# Fitting a nanobody to an HPr phosphocarrier protein

This site posed a problem of mixed chemistry: a binder had to cover greasy helical side chains while also satisfying the charges and exposed backbone of neighboring loops and strands. The target was an HPr family phosphocarrier protein from Sediminispirochaeta, and the binder was a 119-residue nanobody. All structures and binding outcomes here were computed, and none was measured.

Target sequence: MVERTAAIKNRAGIHVRPSGVIIGALNELPVDVRAESDGYEVELNSVMALLSLGLVAGDRVKLKIEGSEAQKYADQIVELFERRYDFPPKENTPQKE

Starting nanobody: QVKLQESGGGLVQPGESLTLSCAVSVRDFSKYPLGWYRQAPGKQREMVASIVPNGRTKYLDSVKGRFTVSRDNTKNTVKLQMNSLKPEDTAIYYCNAQFVVGSNAYDYWGQGTQVTVSS

The predicted pose of the binder on its target:
């Protein structure tokens, strides 16, 4: 098991769009990742799990990386969390009639 | 079908307080992460506070200790108490709800409410 700490740099935080990118990337790696912030820990096996951390810019998240190749991928995984995601806002929210 | 409506913005002096409120028209409100974002002219939108289904909150460092987010699952509302307001807090504030339906993830935004702190 390898532990790393990532500092969230995306100004909009880790909302649903960055979460999709991060989880998609993790699913392609031969590792299991748990994330902990402020004493709350989740296994990163879904977008909803990552969203449940509520990460904002400046937050630190502890990453617990497991697998025989955990050390090999650790820096790449930290980068996923520290990346700035400059997505345009998703068009649009449905309005109530 | 999902509607978010912010209220409570206005013009205040530095050091004063405002309470923002957001009514969220959605089923199973209690299951979803909620957040407050702000955007000043010419700047990127930033998340200032988040509150997740289990009640845990997170704050942008520049507002920590001054802002408090809360949710009321019986009224389907989320509030942002803003104390010790500063001119740099001037922005349009948006509430946001994030949903996951099956394998799809969505987010929804209100129209925003202006907060202006005189310089």
């Amino acid at each position: 098991m390898v532990e790393r700490t990532a500092a969230i740099k995306n100004r909009a935080g880790i909302h649903v769009r960055p979460s999709g990118v991060i989880i998609g990337a993790l699913n392609e790696l031969p590792v299991d990742v748990r994330a902990e912030s402020d004493g709350y820990e989740v296994e990163l096996n879904s977008v909803m799990a990552l969203l449940s951390l509520g990460l904002v810019a400046g937050d630190r998240v502890k990453l617990k990386i497991e697998g025989s190749e955990a050390q090999k991928y650790a820096d790449q995984i930290v980068e996923l969390f520290e990346r700035r995601y400059d997505f345009p806002p998703k068009e649009n929210t449905p309005q109530k009639e | 079908q999902v509607k978010l409506q912010e209220s409570g913005g206005g013009l205040v002096q530095p050091g004063e307080s405002l309470t923002l409120s957001c009514a969220v028209s959605v089923r199973d409100f209690s299951k979803y992460p909620l957040g407050w974002y702000r955007q000043a002219p010419g700047k990127q939108r930033e998340m200032v506070a988040s509150i997740v289904p289990n009640g845990r909150t997170k704050y942008l460092d520049s507002v920590k200790g001054r802002f408090t987010v809360s949710r009321d699952n019986t009224k389907n509302t989320v509030k942002l108490q803003m104390n010790s307001l500063k001119p740099e807090d001037t922005a349009i504030y948006y509430c946001n709800a994030q949903f996951v339906v099956g394998s799809n993830a969505y987010d929804y935004w209100g129209q925003g409410t202006q907060v202006t702190v005189s310089s």

Numbering runs sequentially along each chain, without an antibody scheme. Initially, the binder's CDR1 and CDR3 loops lay against target Val16, Met48 and Leu51, CDR2 faced target Asp38, Tyr40 and Gly54, and the framework met target Arg11 and Asp86. Each round made one or more swaps in the running best, beginning with this nanobody.

## The CDR2 edge and the helical face

Round 1 changed tyrosine 59 to tryptophan, and this variant of the running best was predicted to be a weaker binder. Binder Tyr59 had only grazed target Val56, yet with tryptophan no reliable binding arrangement emerged. The larger ring may have fitted poorly, though so faint a contact explained little. The swap was dropped.

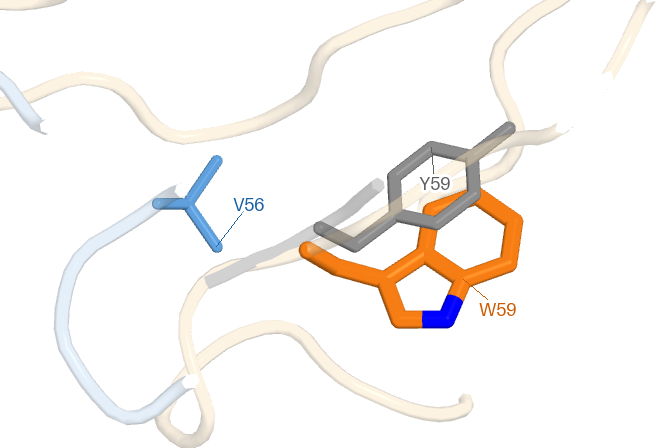
Tyrosine 59 to tryptophan near target Val56, with the old side chain gray, the new one orange and target residues blue. Each close-up shows one of several predicted models, with close polar atoms joined by dashes; the text counts only contacts that most of the models share.

Round 2 combined glutamine 98 to tyrosine with valine 100 to isoleucine, and was predicted to perform far worse than the running best. Binder Gln98 had rested on target His15 and Leu51 and hydrogen-bonded to the Val16 backbone, while binder Val100 lay on target Met48. The variant could not be placed with confidence and was discarded. Added bulk may have crowded the helices, but either swap could have been responsible.

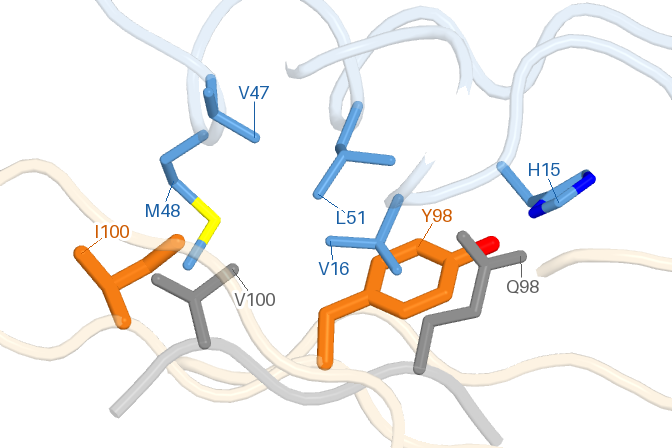
Glutamine 98 to tyrosine and valine 100 to isoleucine, with target His15, Val16, Val47, Met48 and Leu51.

Round 3, phenylalanine 99 to leucine, behaved as an improved binder in the model and became the running best. Neither side chain touched the target consistently. However, binder Asp107 gained contact with target His15 and a hydrogen bond to the target's Val16 backbone, while binder Gln98 lost its own bond there. The smaller leucine perhaps let CDR3 settle differently.

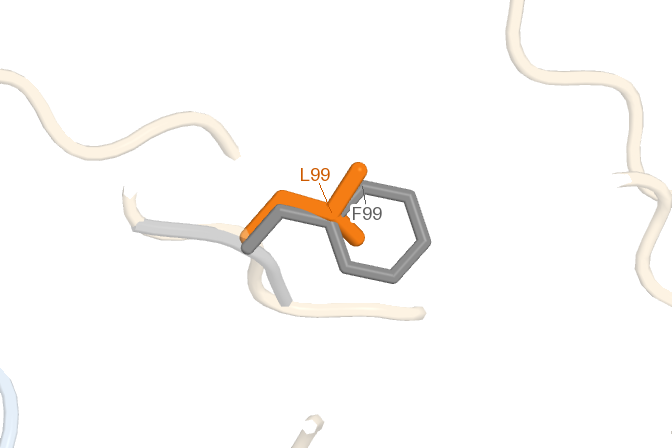
Phenylalanine 99 to leucine, with no target residue close enough to draw.

In round 4, proline 33 to tryptophan sharply decreased the binder's predicted affinity and was rejected. This compact CDR1 proline had nestled against target Met48 and Leu51, whereas tryptophan gave no dependable complex. Although hydrophobic, an indole ring was probably too big for the space.

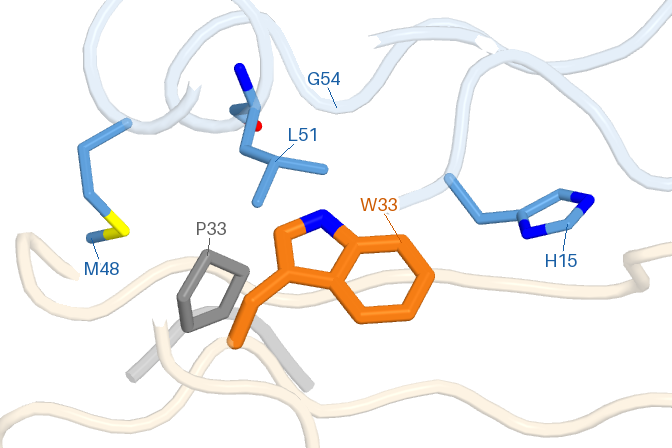
Proline 33 to tryptophan, with target His15, Met48, Leu51 and Gly54.

Round 5 paired tyrosine 106 to threonine with aspartate 107 to asparagine, giving a much weaker predicted binder that was not kept. Binder position 106 remained marginal, brushing target Val16 and now Gln95. Binder Asn107 still hydrogen-bonded to target His15 and touched Val16, but lost the packing on His15 and the bond to the Val16 backbone. Binder Lys58 also slipped off target Leu55 and Asp59. The loosening thus reached beyond CDR3, and neither swap could be blamed alone.

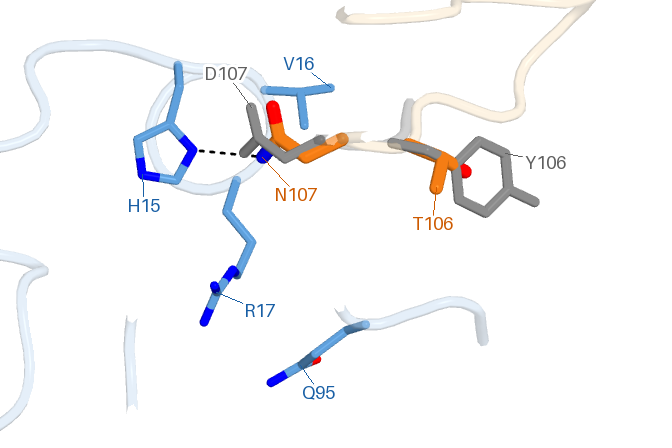
Tyrosine 106 to threonine and aspartate 107 to asparagine, with target His15, Val16, Arg17 and Gln95.

## The acidic patch and the rim

Round 6 brought together proline 33 to valine, lysine 58 to arginine and tyrosine 59 to phenylalanine. It was predicted to perform far better than the running best, and all three swaps were carried forward.

Binder Lys58 had hydrogen-bonded to target Ser37, formed a salt bridge with Asp38 and leaned on Leu55, Val56 and Asp59. Arginine kept the polar links and added a salt bridge to target Asp59, a hydrogen bond to the Leu53 backbone and contact with Gly54. Its broad guanidinium group can serve several acceptors at once, which makes it a plausible source of the gain, although it was not tested alone.

Binder Val33 touched target Leu51 but not Met48, which binder Leu99 now covered, and binder Phe59 still only skimmed target Val56. Binder Gln44 and Gln98 gained backbone hydrogen bonds to target Asp86 and Val16, respectively. Binder Ala105 loosened from target Val16, and binder Asp107 left target His15.

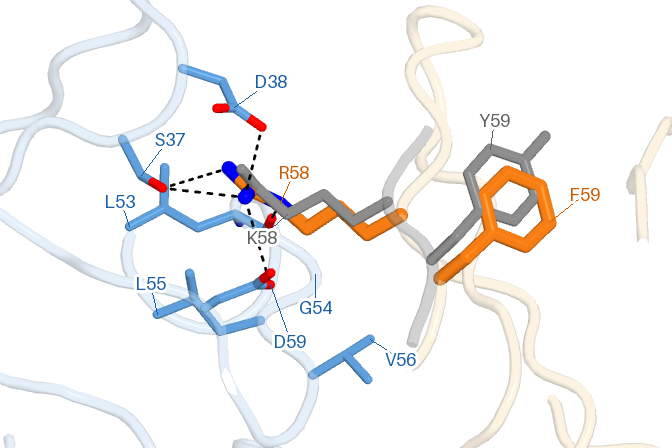
Lysine 58 to arginine and tyrosine 59 to phenylalanine, with target Ser37, Asp38, Leu53, Gly54, Leu55, Val56 and Asp59.

Round 7, aspartate 107 to glutamate with tyrosine 108 to proline, behaved in the model as a binder equivalent to the running best, which stayed in place. The longer glutamate kept contact with target Val16 and reached His15 for a hydrogen bond, without evident net benefit. Binder position 108 had no lasting contact either way.

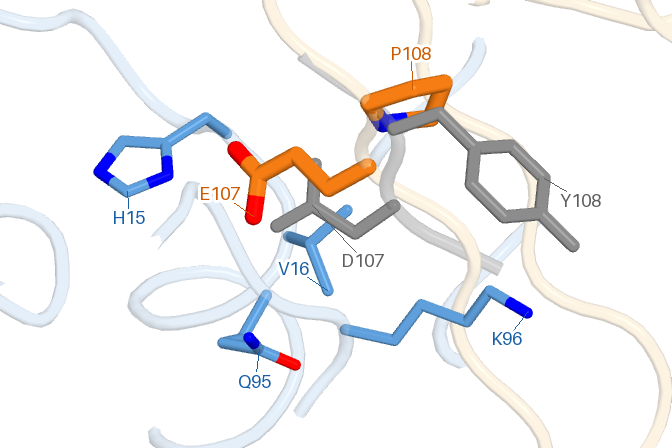
Aspartate 107 to glutamate and tyrosine 108 to proline, with target His15, Val16, Gln95 and Lys96.

In round 8, arginine 56 to isoleucine left predicted affinity essentially unchanged and was not adopted. Both CDR2 side chains lay against target Tyr40, suggesting that this contact needed carbon surface more than positive charge.

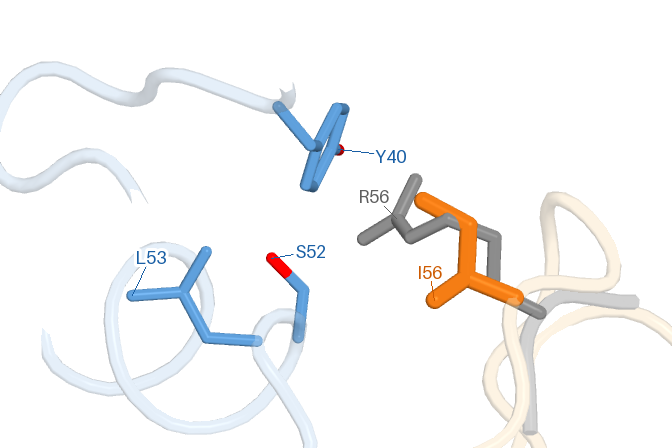
Arginine 56 to isoleucine, with target Tyr40, Ser52 and Leu53.

Round 9 tried asparagine 54 to lysine with arginine 56 to tyrosine, yielding an equally effective predicted binder. Binder Lys54 rested on target Tyr40, which asparagine had hardly reached, and binder Tyr56 preserved arginine's contact with that ring. Covering more of Tyr40 apparently added little, and the running best stood.

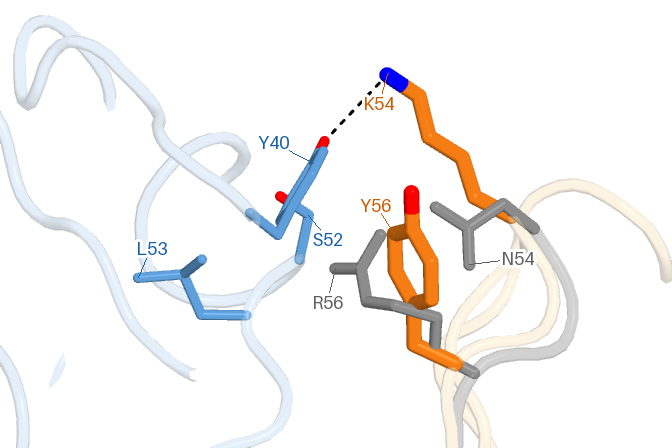
Asparagine 54 to lysine and arginine 56 to tyrosine, with target Tyr40, Ser52 and Leu53.

## Across CDR2 and the helices

Round 10 combined valine 33 to isoleucine, arginine 58 to lysine and glutamine 98 to tyrosine. It was predicted to perform far worse than the running best and was set aside. No credible complex formed, so binder Val33's contact with target Leu51 and the polar networks of binder Arg58 and Gln98 had no clear replacements. Lysine had supported a complex earlier, while tyrosine 98 had already featured in a variant without one, making it a suspect.

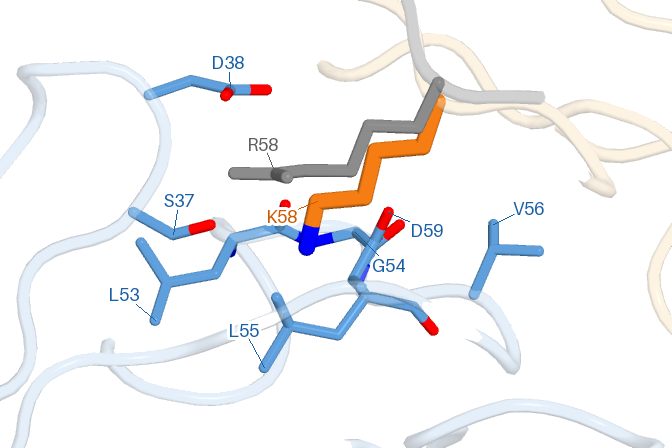
Arginine 58 to lysine, laid onto the earlier design's pose, with target Ser37, Asp38, Leu53 and Asp59.

Round 11 made arginine 58 to threonine, alanine 105 to phenylalanine and aspartate 107 to isoleucine, and behaved as a severely compromised binder in the model. Its placement was uncertain, and it was dropped. Short, neutral threonine could not replace the salt bridges to target Asp38 and Asp59. The two CDR3 swaps also put larger hydrophobic groups beside target Val16, so the cause remained ambiguous.

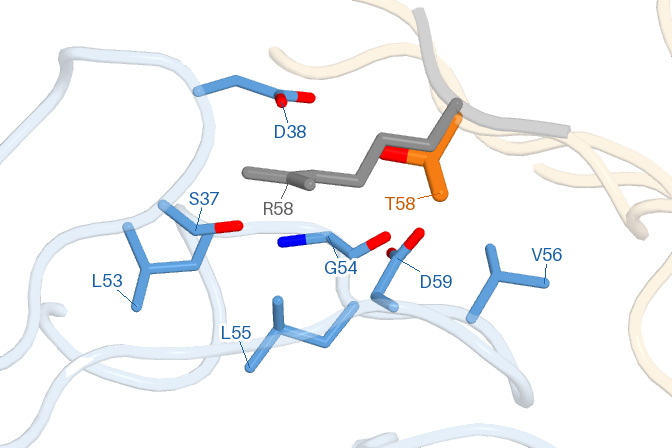
Arginine 58 to threonine, laid onto the earlier design's pose, with target Ser37, Asp38, Val56 and Asp59.

In round 12, arginine 58 to tyrosine with tyrosine 108 to threonine greatly decreased predicted affinity and was rejected. The binder adopted a different orientation, with its Tyr58 against target Ile14, His15, Leu51, Gly54 and Leu55, hydrogen-bonding to the Leu51 and Gly54 backbones. These contacts apparently did not compensate for leaving the aspartates. Binder position 108 still made no persistent contact.

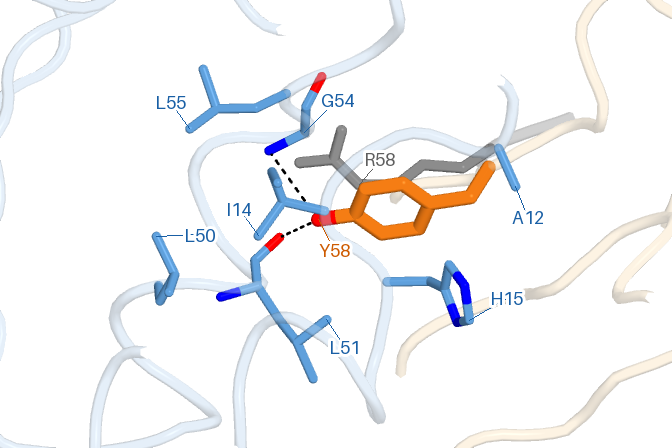
Arginine 58 to tyrosine, with the old binder laid onto the new pose, near target Ile14, His15, Leu51, Gly54 and Leu55.

Round 13, arginine 56 to leucine, produced a binder predicted to be as effective as the running best, which was retained. Leucine sat on target Tyr40 as arginine had, and binder Arg58 picked up contact with target Leu53. Position 56 again looked permissive.

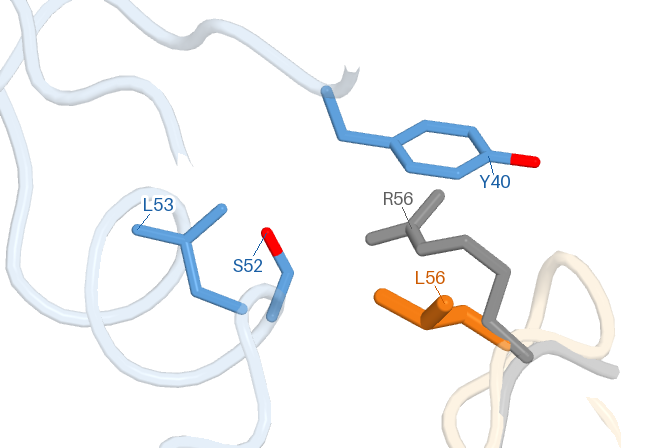
Arginine 56 to leucine, with target Tyr40, Ser52 and Leu53.

Round 14 combined valine 33 to glutamine, glutamine 98 to glutamate and valine 100 to leucine, and was predicted to perform far worse than the running best. It gave no trustworthy complex and was discarded. Glutamine put a polar group where valine had met target Leu51, glutamate put a charge by target Val16 and Leu51, and leucine added bulk at target Val47 and Met48. Any of these could have upset the fit.

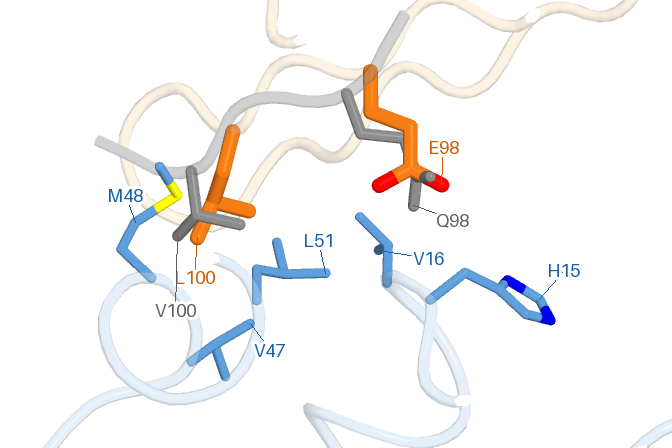
Glutamine 98 to glutamate and valine 100 to leucine, with target His15, Val16, Val47, Met48 and Leu51.

## Around target Gly54, Tyr40 and Val16

Round 15, serine 50 to aspartate, behaved as a badly compromised binder in the model and was dropped. This CDR2 serine had sat against target Gly54 and hydrogen-bonded to its backbone, while aspartate left the binding arrangement unresolved. A carboxylate is larger, costly to bury and unable to donate a hydrogen bond, which probably suited this close approach poorly.

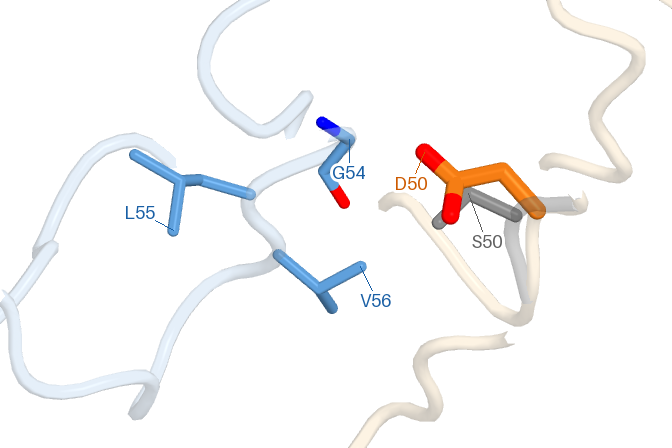
Serine 50 to aspartate, laid onto the earlier design's pose, with target Gly54, Leu55 and Val56.

In round 16, valine 33 to isoleucine, asparagine 54 to aspartate and phenylalanine 59 to tyrosine together decreased predicted affinity and were not kept. Binder Ile33 reached target Met48 as well as Leu51, while binder positions 54 and 59 still only brushed target Tyr40 and Val56, respectively. Binder Arg56 gained a hydrogen bond to the target's Ser52 backbone, but binder Ser50 lost its packing on target Gly54. The extra bulk at 33 may have nudged CDR2 away.

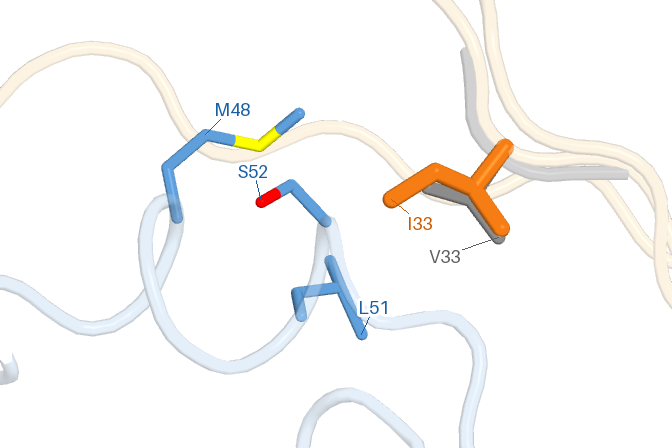
Valine 33 to isoleucine, with target Met48, Leu51 and Ser52.

Round 17 paired serine 50 to threonine with aspartate 107 to glutamate, giving a binder predicted to match the running best, which remained unchanged. Threonine stayed against target Gly54 without the hydrogen bond, and glutamate merely grazed target His15 and Val16. Binder Arg58 lost its salt bridge to target Asp38 and its contact with Leu55. The contacts did not explain why these losses cost so little.

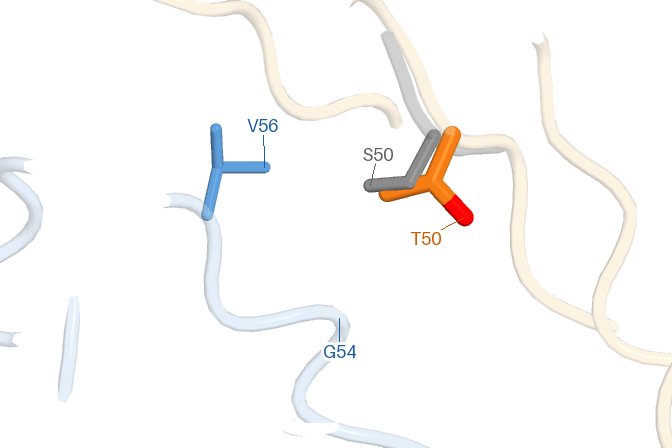
Serine 50 to threonine, with target Gly54 and Val56.

Round 18 combined asparagine 54 to serine, glutamine 98 to tyrosine and tyrosine 108 to tryptophan. It was predicted to perform far worse than the running best and, like the other Tyr98 variants, gave no convincing complex and was dropped. Binder positions 54 and 108 had touched little, so suspicion fell on losing Gln98's fit against target His15, Val16 and Leu51, although that swap was never isolated.

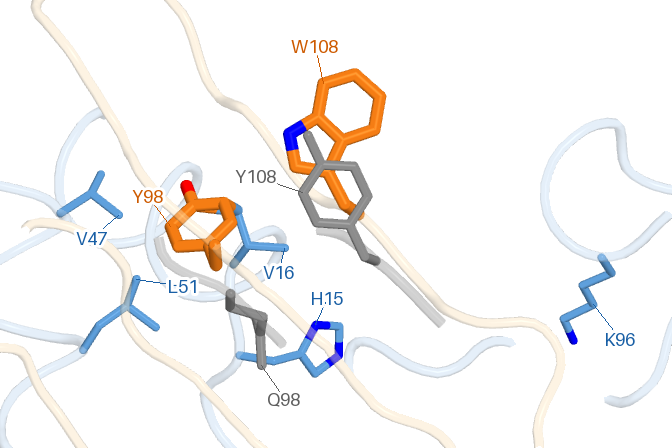
Glutamine 98 to tyrosine and tyrosine 108 to tryptophan, with target His15, Val16, Val47, Leu51 and Lys96.

Round 19, asparagine 54 to aspartate with aspartate 107 to serine, behaved as an improved binder in the model and became the running best. Binder Asp54 scarcely met target Tyr40, and binder Ser107 gave up the contact with target Val16. Binder Arg56 gained a hydrogen bond to the target's Ser52 backbone, as in round 16, so Asp54 may have helped orient it. Since that earlier variant had fared worse, the bond alone did not guarantee a gain, and credit stayed with the pair.

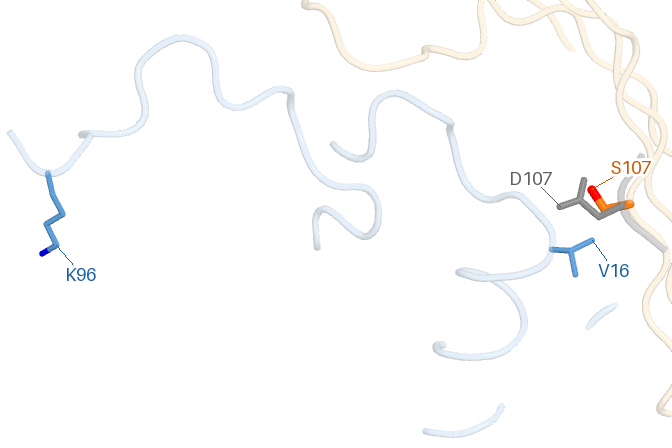
Aspartate 107 to serine, with target Val16 and Lys96.

## The whole interface

The round 19 design was the overall best, with a confidently modelled interface and far better predicted binding than the start. It carried Val33, Asp54, Arg58, Phe59, Leu99 and Ser107.

Final nanobody: QVKLQESGGGLVQPGESLTLSCAVSVRDFSKYVLGWYRQAPGKQREMVASIVPDGRTRFLDSVKGRFTVSRDNTKNTVKLQMNSLKPEDTAIYYCNAQLVVGSNAYSYWGQGTQVTVSS

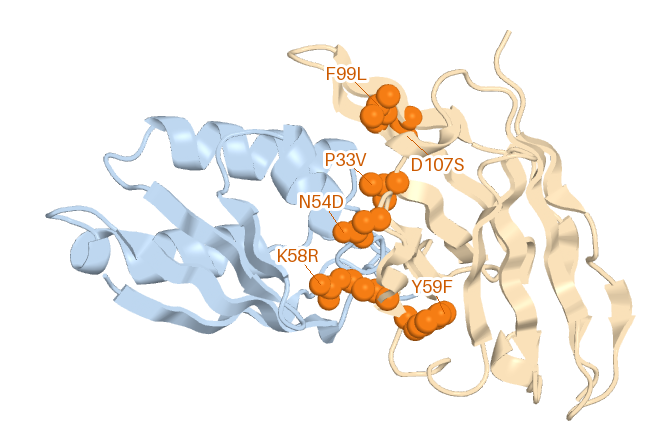
The final complex, with the target pale blue, the binder pale orange and side chains that differ from the start as orange spheres.

The predictions favored arginine at binder position 58, spanning target Ser37, Asp38, Asp59 and the Leu53 backbone. On the helices, they favored modest hydrophobic side chains at binder positions 33, 99 and 100 against target Val47, Met48 and Leu51, with binder Gln98 bonding to the target's Val16 backbone. Binder position 50 suited a small, neutral residue against target Gly54. The framework contacts, never varied, included binder Glu46 and Met47 at target Arg11, and binder Gln44 at target Arg84 and the Asp86 to Pro89 loop.

Binder position 56 accepted charged, aliphatic or aromatic side chains against target Tyr40, and the best design paired Asp54 with Ser107 at the rim. The predictions argued against tryptophan at binder positions 33 or 59 and aspartate at 50. Less directly, since these swaps always came with others, they also discouraged replacing binder Arg58 or Gln98.